A lone tryptophan lies among the leucines and charged side chains of a helical site on the target, an RNA polymerase sigma-70 region 4 domain-containing protein from Tsukamurella. The binder is a 124-residue nanobody that meets this site with its three variable loops, CDR1, CDR2 and CDR3.

Target sequence: MGRRTRTTDAWLRATLPPELYRVLQLRVTQGRTVDETAALLRTTPQAVRLQQHRALERIRCGLARSDAEAG

Starting nanobody: QVQLVETGGGLVQPGGSLRLSCTASGFTSKHSVLNWVRQAPGKGLEWLSGITLRGGRTSYADSVKGRFTISRDNAKNTLYLQMNSLQPDDTAVYFCARSVDLPGFNIRNLYDYWGQGTQVTVSS

Predicted structure:
């Protein structure tokens, strides 16, 4: 009942659309390269880079929102 | 619009020192890590050091511990890398790069912005 990893994972799933969450799981949790991720998702490396960028933007926005609500 | 610009590279003899600078313009979230990364000829990217904007915590790759020091001037929005005891194997293009500081999920190696790089050459 106190696994911080599950709490952060739940937050990520709530913050990100499923396709962006999957990109982070491949890139971070599985350590796949951009090229490997593109192959696994049957898309291009450029599309993976864009999805990664969008995921990071949403995470930063979510963190900023959490800071404001903590007041 | 975030822009990162590296300066301070050059030619130095073995054992020498250099100080690199990275000036950030645009919005920089406190949930960021600023990083130094290098790429030697024919090799992949190697992370060297990072500093969190929240709390100012620093970290270093084993290959540069004790020789390199990361620091930041918040008033000037500038990141520094002091490099001492340089050796030929330190020859590379050095980049500053931004990543996200997310507790509980190690995302620091996913860089969303980086600069054009600055060349450091260590040679007799």
């Amino acid at each position: 009942m106190g696994r911080r990893t599950r709490t952060t994972d739940a937050w990520l799933r709530a913050t990100l659309p499923p396709e962006l969450y999957r990109v982070l799981q491949l890139r971070v949790t599985q350590g796949r390269t951009v090229d490997e991720t593109a192959a696994l998702l049957r898309t291009t490396p450029q599309a993976v880079r864009l999805q990664q960028h969008r995921a990071l933007e949403r995470i930063r926005c979510g963190l900023a929102r959490s800071d404001a609500e903590a007041g | 619009q975030v822009q990162l610009v590296e300066t301070g590279g050059g030619l130095v003899q073995p054992g020498g020192s250099l100080r690199l600078s990275c000036t950030a313009s645009g919005f920089t979230s406190k949930h960021s890590v600023l990083n130094w990364v290098r790429q030697a000829p024919g090799k992949g990217l190697e992370w060297l050091s990072g500093i969190t904007l929240r709390g100012g915590r620093t970290s270093y790759a084993d290959s540069v511990k004790g020789r390199f020091t990361i620091s930041r001037d918040n008033a000037k929005n500038t990141l520094y890398l002091q490099m001492n005891s340089l050796q030929p194997d330190d020859t590379a293009v050095y980049f500053c790069a931004r990543s996200v500081d997310l507790p509980g999920f190690n995302i620091r190696n996913l860089y969303d912005y980086w600069g054009q790089g600055t060349q450091v050459t260590v040679s007799s």

All structures and binding outcomes here are computed predictions, and none comes from an experiment. Residues are numbered sequentially along each chain, not by an antibody scheme. Every replacement is made in the binder, and each trial is compared with the parent sequence, meaning the best design up to that point.

## Trial 1: positions 31 and 32

Replacing His31 to Tyr and Ser32 to Asp in CDR1 gives a predicted gain. Tyr31 keeps the histidine's contact with target Leu63 and its hydrogen bond to Asp67, and the larger ring also packs against Ala64 and Asp67. Asp32 forms a salt bridge with target Arg60, which serine hardly reaches. Either replacement could account for the gain, and both enter the parent sequence.

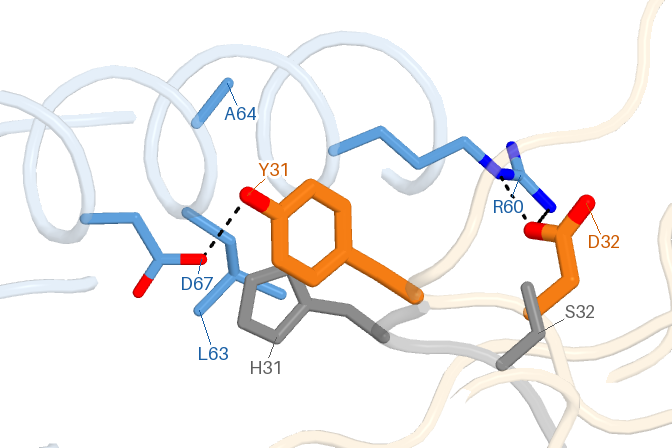
His31 to Tyr and Ser32 to Asp beside Arg60, Leu63, Ala64 and Asp67, with old side chains gray, new ones orange and target residues blue. The close-ups each come from a single predicted structure, whose polar contacts are dashed; some don't hold up in repeat predictions, and the text doesn't count them.

## Trial 2: position 110

Leu110 to Val in CDR3 brings a predicted gain and is carried forward. Leucine rests on target Arg27, Val28 and Gln52, while valine reaches these plus Leu24 and Leu56. Binder Asn109 also acquires backbone-mediated hydrogen bonds with target Arg27. The shorter, branched side chain may let this stretch of the loop settle closer to the helices.

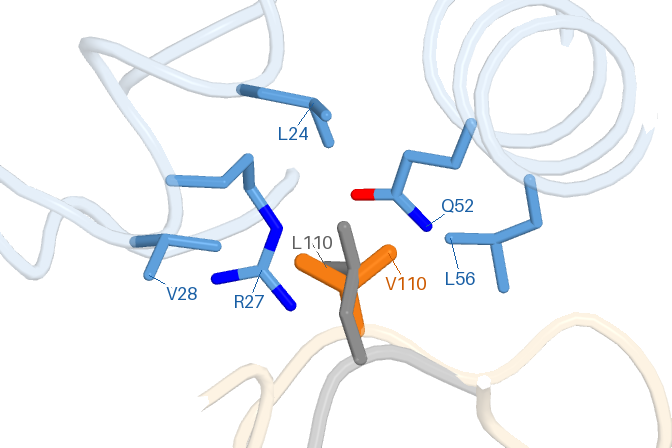
Leu110 to Val among target Leu24, Arg27, Val28, Gln52 and Leu56.

## Trial 3: position 102

Leu102 to Pro in CDR3 leaves predicted binding about the same, so the parent sequence stands. Proline retains the leucine's contacts with target Trp11, Leu12 and Ile59 and gives up only Thr8. A compact nonpolar ring appears sufficient for this hydrophobic patch.

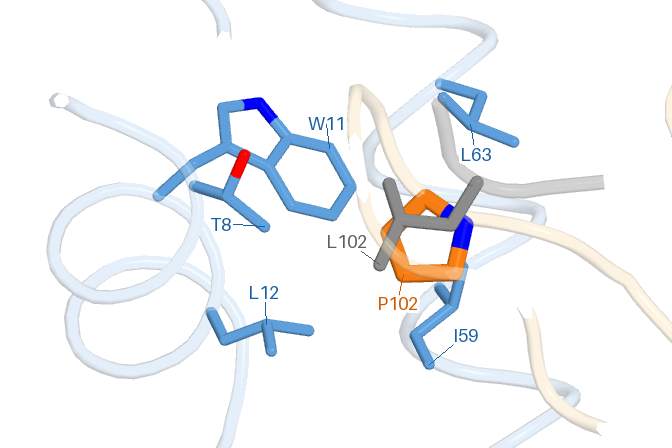
Leu102 to Pro near target Thr8, Trp11, Leu12 and Ile59.

## Trial 4: position 102

A predicted loss follows from Leu102 to Trp. Tryptophan still meets target Thr8, Trp11 and Ile59 but misses Leu12, which both leucine and proline contact. The backbone hydrogen bond from binder Pro103 to target Thr8 disappears, as does the packing of binder Asn109 and Val110 against target Arg27. The bulky indole probably shifts the loop.

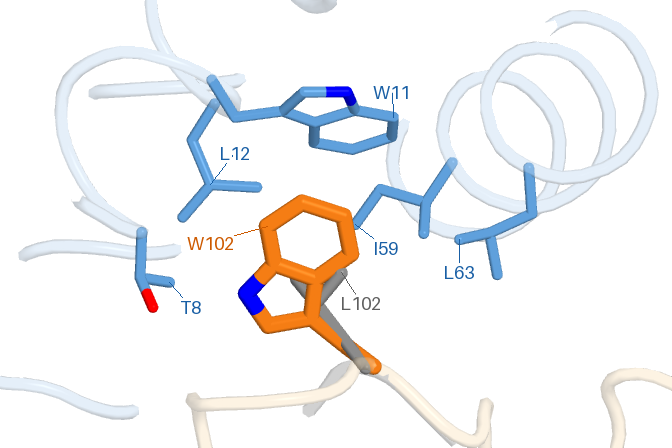
Leu102 to Trp with target Thr8, Trp11, Leu12 and Ile59.

## Trial 5: positions 29 and 110

Ser29 to Asp in CDR1, together with Val110 to Glu, produces a large predicted loss. The variant cannot be placed reliably on the target, so its contacts are unknown. In the parent sequence, Ser29 only grazes target Arg60, whereas Val110 lies against a largely nonpolar surface. Burying a carboxylate there is a plausible cause, although the two replacements are not separated.

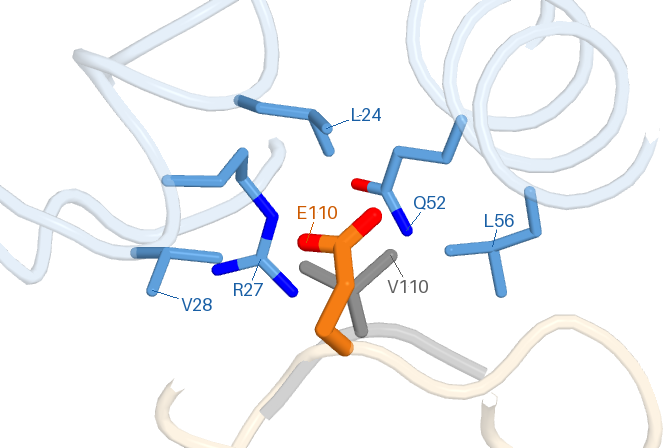
Val110 to Glu beside target Leu24, Arg27, Val28, Gln52 and Leu56.

## Trial 6: positions 31 and 98

With Tyr31 to Asp and, in CDR3, Arg98 to Gln, the predicted loss is large. Asp31 still touches target Leu63, but it loses Ala64 and sets a negative charge near Asp67, where tyrosine offers a hydrogen bond. Gln98 removes the arginine's like-charge approach to target Arg60 at the cost of its salt bridge with Glu57. Both replacements may worsen the match with the target's acidic residues.

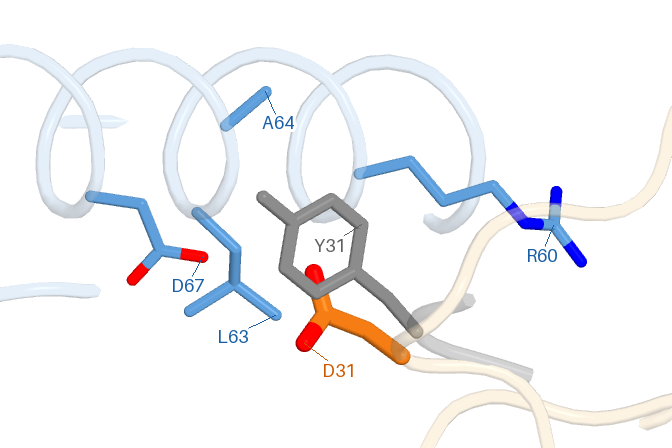
Tyr31 to Asp near target Leu63, Ala64 and Asp67.

## Trial 7: positions 110 and 113

Val110 to Pro and Tyr113 to Leu, both in CDR3, result in a predicted loss. Proline keeps target Val28, Gln52 and Leu56 but no longer reaches Leu24 or Arg27, and binder Asn109 loses its backbone hydrogen bond to that arginine. Leu113 makes no lasting contact, whereas tyrosine lies against target His53. A constrained backbone, a missing aromatic ring or both could be responsible.

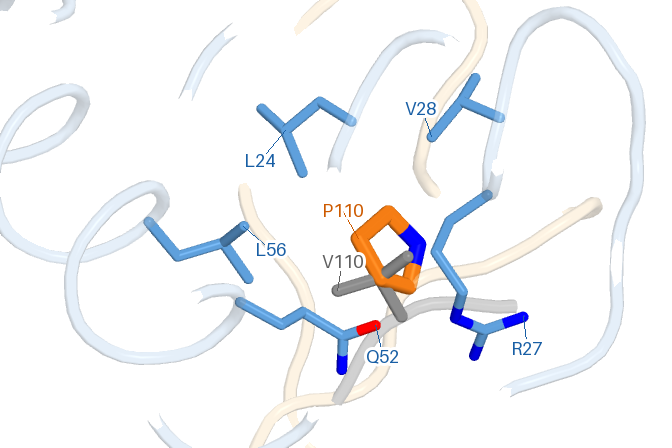
Val110 to Pro among target Leu24, Arg27, Val28, Gln52 and Leu56.

## Trial 8: position 107

Ile107 to Met in CDR3 makes no appreciable difference to the prediction and is not retained. The side chain exchanges target Val28 for Leu56 and Ile59. Meanwhile, binder Val100 moves from target Ile59 to Arg60, and binder Val110 loses target Arg27. The packing seems to be redistributed without net benefit.

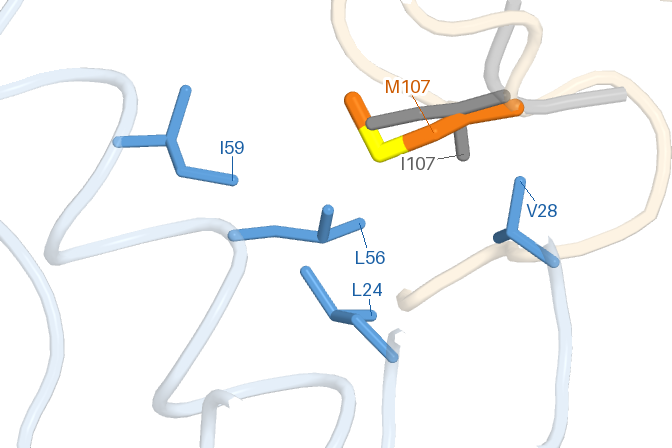
Ile107 to Met with target Leu24, Val28, Leu56 and Ile59.

## Trial 9: positions 31 and 105

Pairing Tyr31 to Ser with Phe105 to Ala in CDR3 leads to a predicted loss. Serine keeps only target Leu63, without the hydrogen bond to Asp67. Phenylalanine covers target Leu12, Leu24 and Val28, while alanine merely brushes Thr8 and Leu12. Removing two aromatic rings likely leaves less surface buried, though the share of each is unresolved.

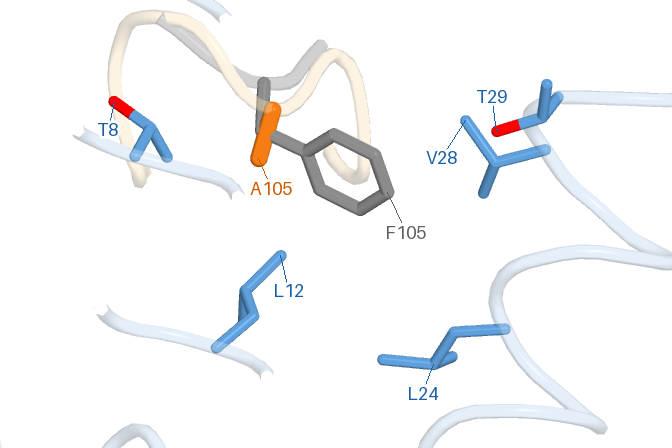
Phe105 to Ala near target Thr8, Leu12, Leu24 and Val28.

## Trial 10: position 32

Asp32 to Trp registers as a predicted loss. Tryptophan lies against target Glu57 and Arg60 but cannot reproduce the aspartate's salt bridge with Arg60. Binder Asp112 loses its own bridge to the same arginine. The added packing apparently fails to compensate for the two charge pairs.

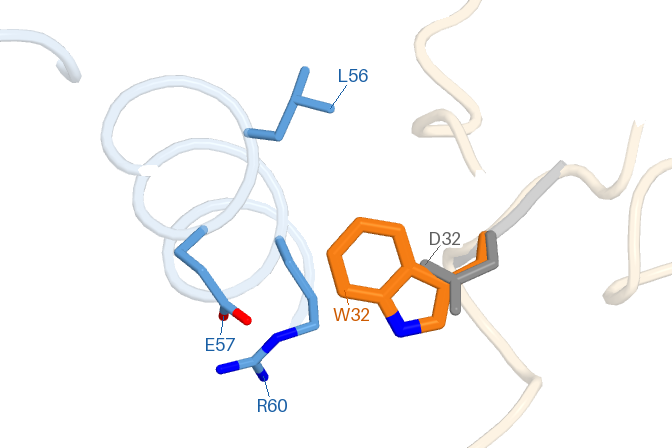
Asp32 to Trp beside target Leu56, Glu57 and Arg60.

## Trial 11: positions 110 and 112

A large predicted loss accompanies Val110 to Thr and Asp112 to Glu in CDR3. Threonine resembles valine in shape but carries a hydroxyl, and it contacts only target Val28. Glu112 preserves the aspartate's hydrogen bond to target His53, contact with Leu56 and salt bridge with Arg60, losing only the packing against His53. The contacts point toward polarity at position 110, but the longer acid may also contribute.

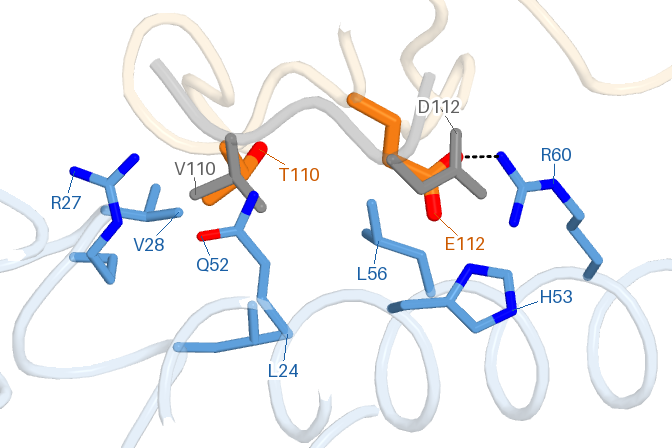
Val110 to Thr and Asp112 to Glu with target Leu24, Val28, His53, Leu56 and Arg60.

## Trial 12: positions 100 and 112

Val100 to Met and Asp112 to Trp in CDR3 together cause a large predicted loss. Methionine extends the valine's contact with target Ile59 to Leu56 and Arg60. Tryptophan packs broadly along the same helix but forfeits the hydrogen bond to target His53 and the salt bridge with Arg60. Binder Asp32 also loses its bridge to that arginine, suggesting that the added bulk disturbs the polar contacts around it.

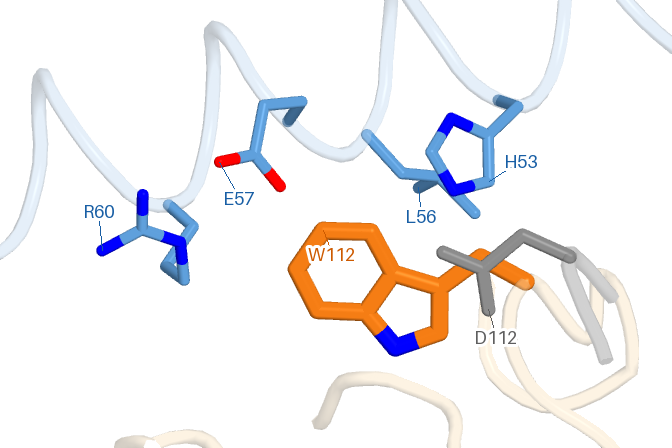
Asp112 to Trp near target His53, Leu56, Glu57 and Arg60.

## Trial 13: position 107

Ile107 to Leu yields a predicted gain and joins the parent sequence. The side chain leaves target Val28 and settles against Leu24 and Leu56, although binder Asn109 gives up some contact with target Arg27. Methionine also reaches Leu56, with no benefit, so the advantage may lie in a branching pattern that spans both target leucines.

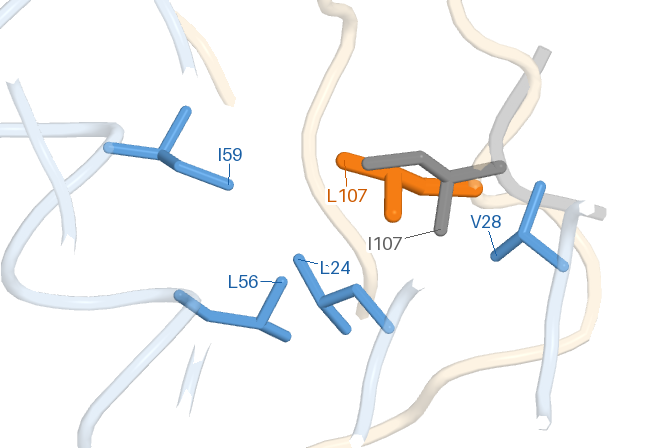
Ile107 to Leu among target Leu24, Val28, Leu56 and Ile59.

## Trial 14: position 112

Predicted binding is essentially unchanged by Asp112 to Asn, and aspartate stays. The neutral amide loses the salt bridge with target Arg60 but avoids the like charge of Glu57, and it hydrogen-bonds to His53, Glu57 and Arg60. Target Glu57 also trades its bridge with binder Arg98 for a hydrogen bond from binder Tyr113. These effects seem to cancel, implying that position 112 does not require a charge.

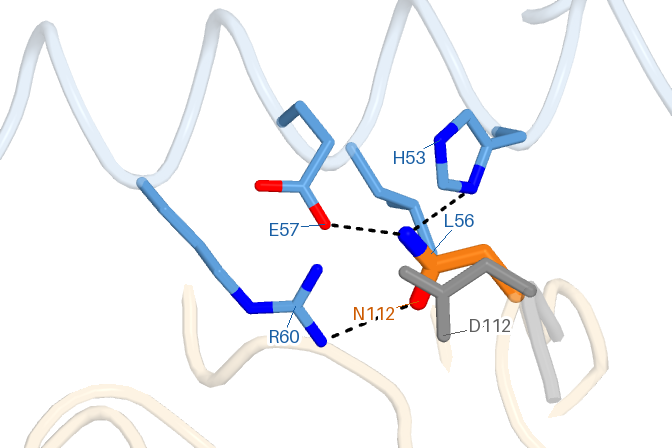
Asp112 to Asn beside target His53, Leu56, Glu57 and Arg60.

## Trial 15: positions 54 and 100

Arg54 to Asn in CDR2, combined with Val100 to Arg, gives a large predicted loss. No dependable arrangement of the complex emerges. In the parent sequence, Arg54 pairs with target Asp67, and Val100 rests on target Leu56 and Arg60. Removing that salt bridge and placing a positive charge beside Arg60 are both plausible penalties.

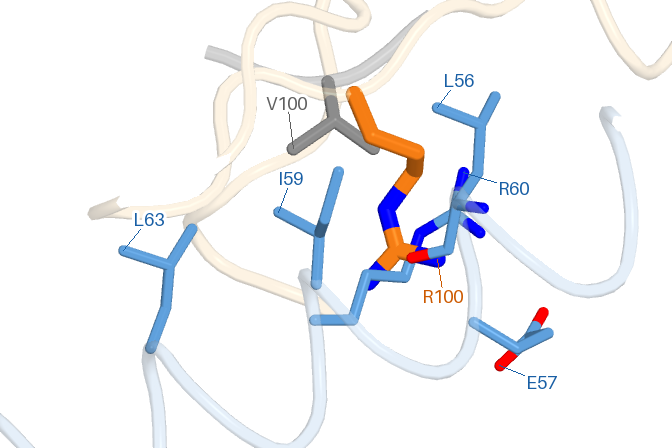
Val100 to Arg, overlaid on the parent sequence's pose, near target Leu56, Ile59 and Arg60.

## Trial 16: position 32

For Asp32 to Arg, the prediction is a large loss. The variant has no trustworthy placement from which to read contacts. The replacement turns a salt-bridge partner of target Arg60 into a like charge, so repulsion is the likely explanation. This fits the milder loss with tryptophan, which is also bulky but neutral.

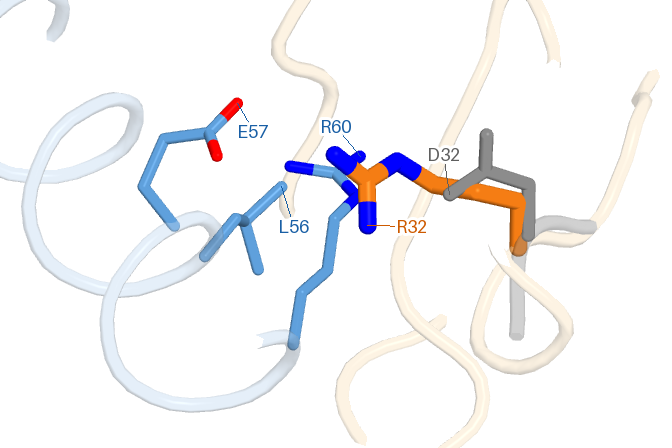
Asp32 to Arg, overlaid on the parent sequence's pose, beside target Leu56, Glu57 and Arg60.

## Trial 17: positions 98 and 110

Arg98 to Gln with Val110 to Tyr incurs a large predicted loss. Glutamine again lacks the salt bridge with target Glu57. Tyrosine adds target Arg27, Val28 and Ala55 to the valine's current contacts, but binder Leu107 comes away from target Leu24 and Leu56. The ring may crowd out its neighbor, although Gln98 is shared with trial 6 and could explain much of the loss.

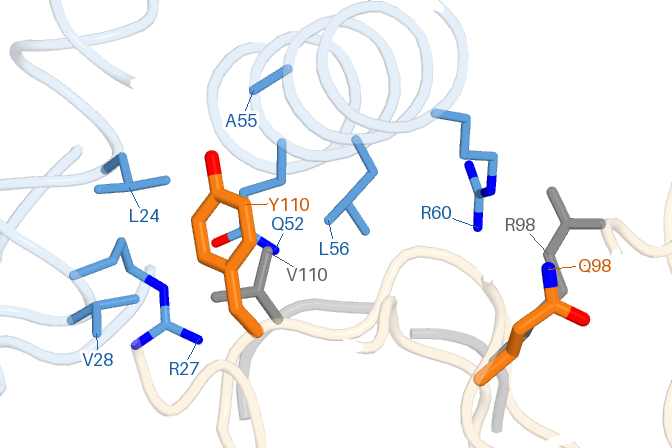
Arg98 to Gln and Val110 to Tyr with target Leu24, Arg27, Val28, Ala55, Leu56 and Arg60.

## Trial 18: positions 102 and 105

Leu102 to Val and Phe105 to Asp amount to a large predicted loss. Valine falls short of target Trp11 and Leu12 and scarcely reaches Ile59. Aspartate loses target Leu12 and Leu24 and only skims Val28, while binder Leu107 slips from target Leu24 and Leu56 to Val28. A shorter side chain and a charged one together appear poorly suited to this nonpolar surface.

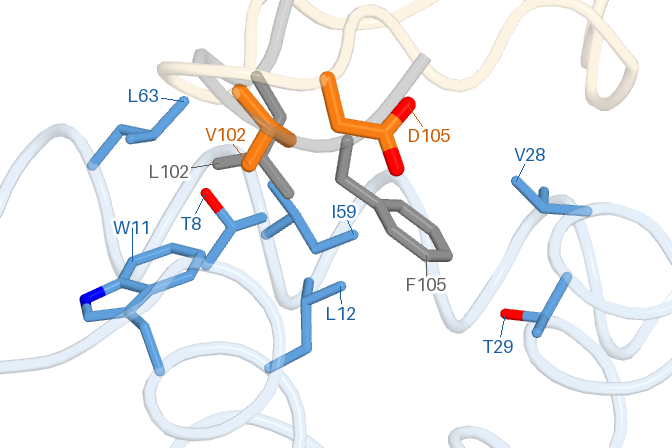
Leu102 to Val and Phe105 to Asp near target Trp11, Leu12, Val28 and Ile59.

## The best design and the target's preferences

The best design is that of trial 13, which carries His31 to Tyr, Ser32 to Asp, Ile107 to Leu and Leu110 to Val. It shows a large predicted gain over the starting nanobody, and its interface is modelled with confidence.

Final sequence: QVQLVETGGGLVQPGGSLRLSCTASGFTSKYDVLNWVRQAPGKGLEWLSGITLRGGRTSYADSVKGRFTISRDNAKNTLYLQMNSLQPDDTAVYFCARSVDLPGFNLRNVYDYWGQGTQVTVSS

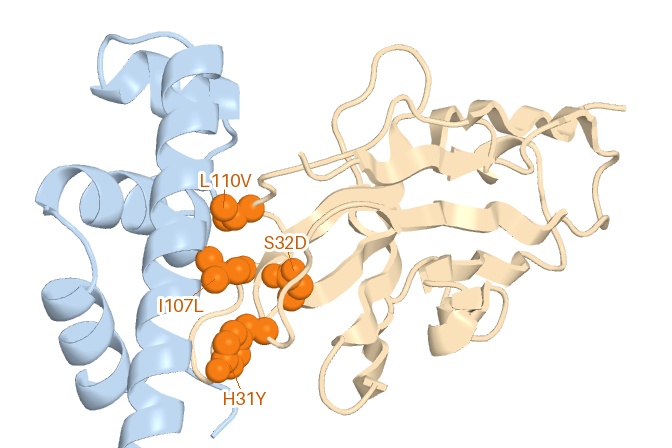
The final complex, with the target pale blue, the binder pale orange and the side chains that differ from the start as orange spheres.

The predictions favor a nonpolar CDR3 face over target Trp11, Leu12, Leu24, Val28, Leu56 and Ile59. In the binder, this means valine at 100, leucine or proline at 102, phenylalanine at 105, leucine at 107 and valine at 110. Shape appears to matter more than size, and the evidence is most direct at 102, 107 and 110, where replacements are tested alone.

Along the target's polar stretch from His53 to Asp67, they favor complementary partners. Binder Asp32 and either aspartate or asparagine at 112 engage target Arg60, while binder Tyr31 and Arg54 engage target Asp67. Binder Arg98 pairs with target Glu57, and binder Tyr113 covers target His53.

The predictions disfavor tryptophan at 102 or 32, and especially a positive charge at 32. On the weaker evidence of paired replacements, they also argue against polar side chains at 105 or 110, an acid at 31, and extra bulk at 100, 110 or 112.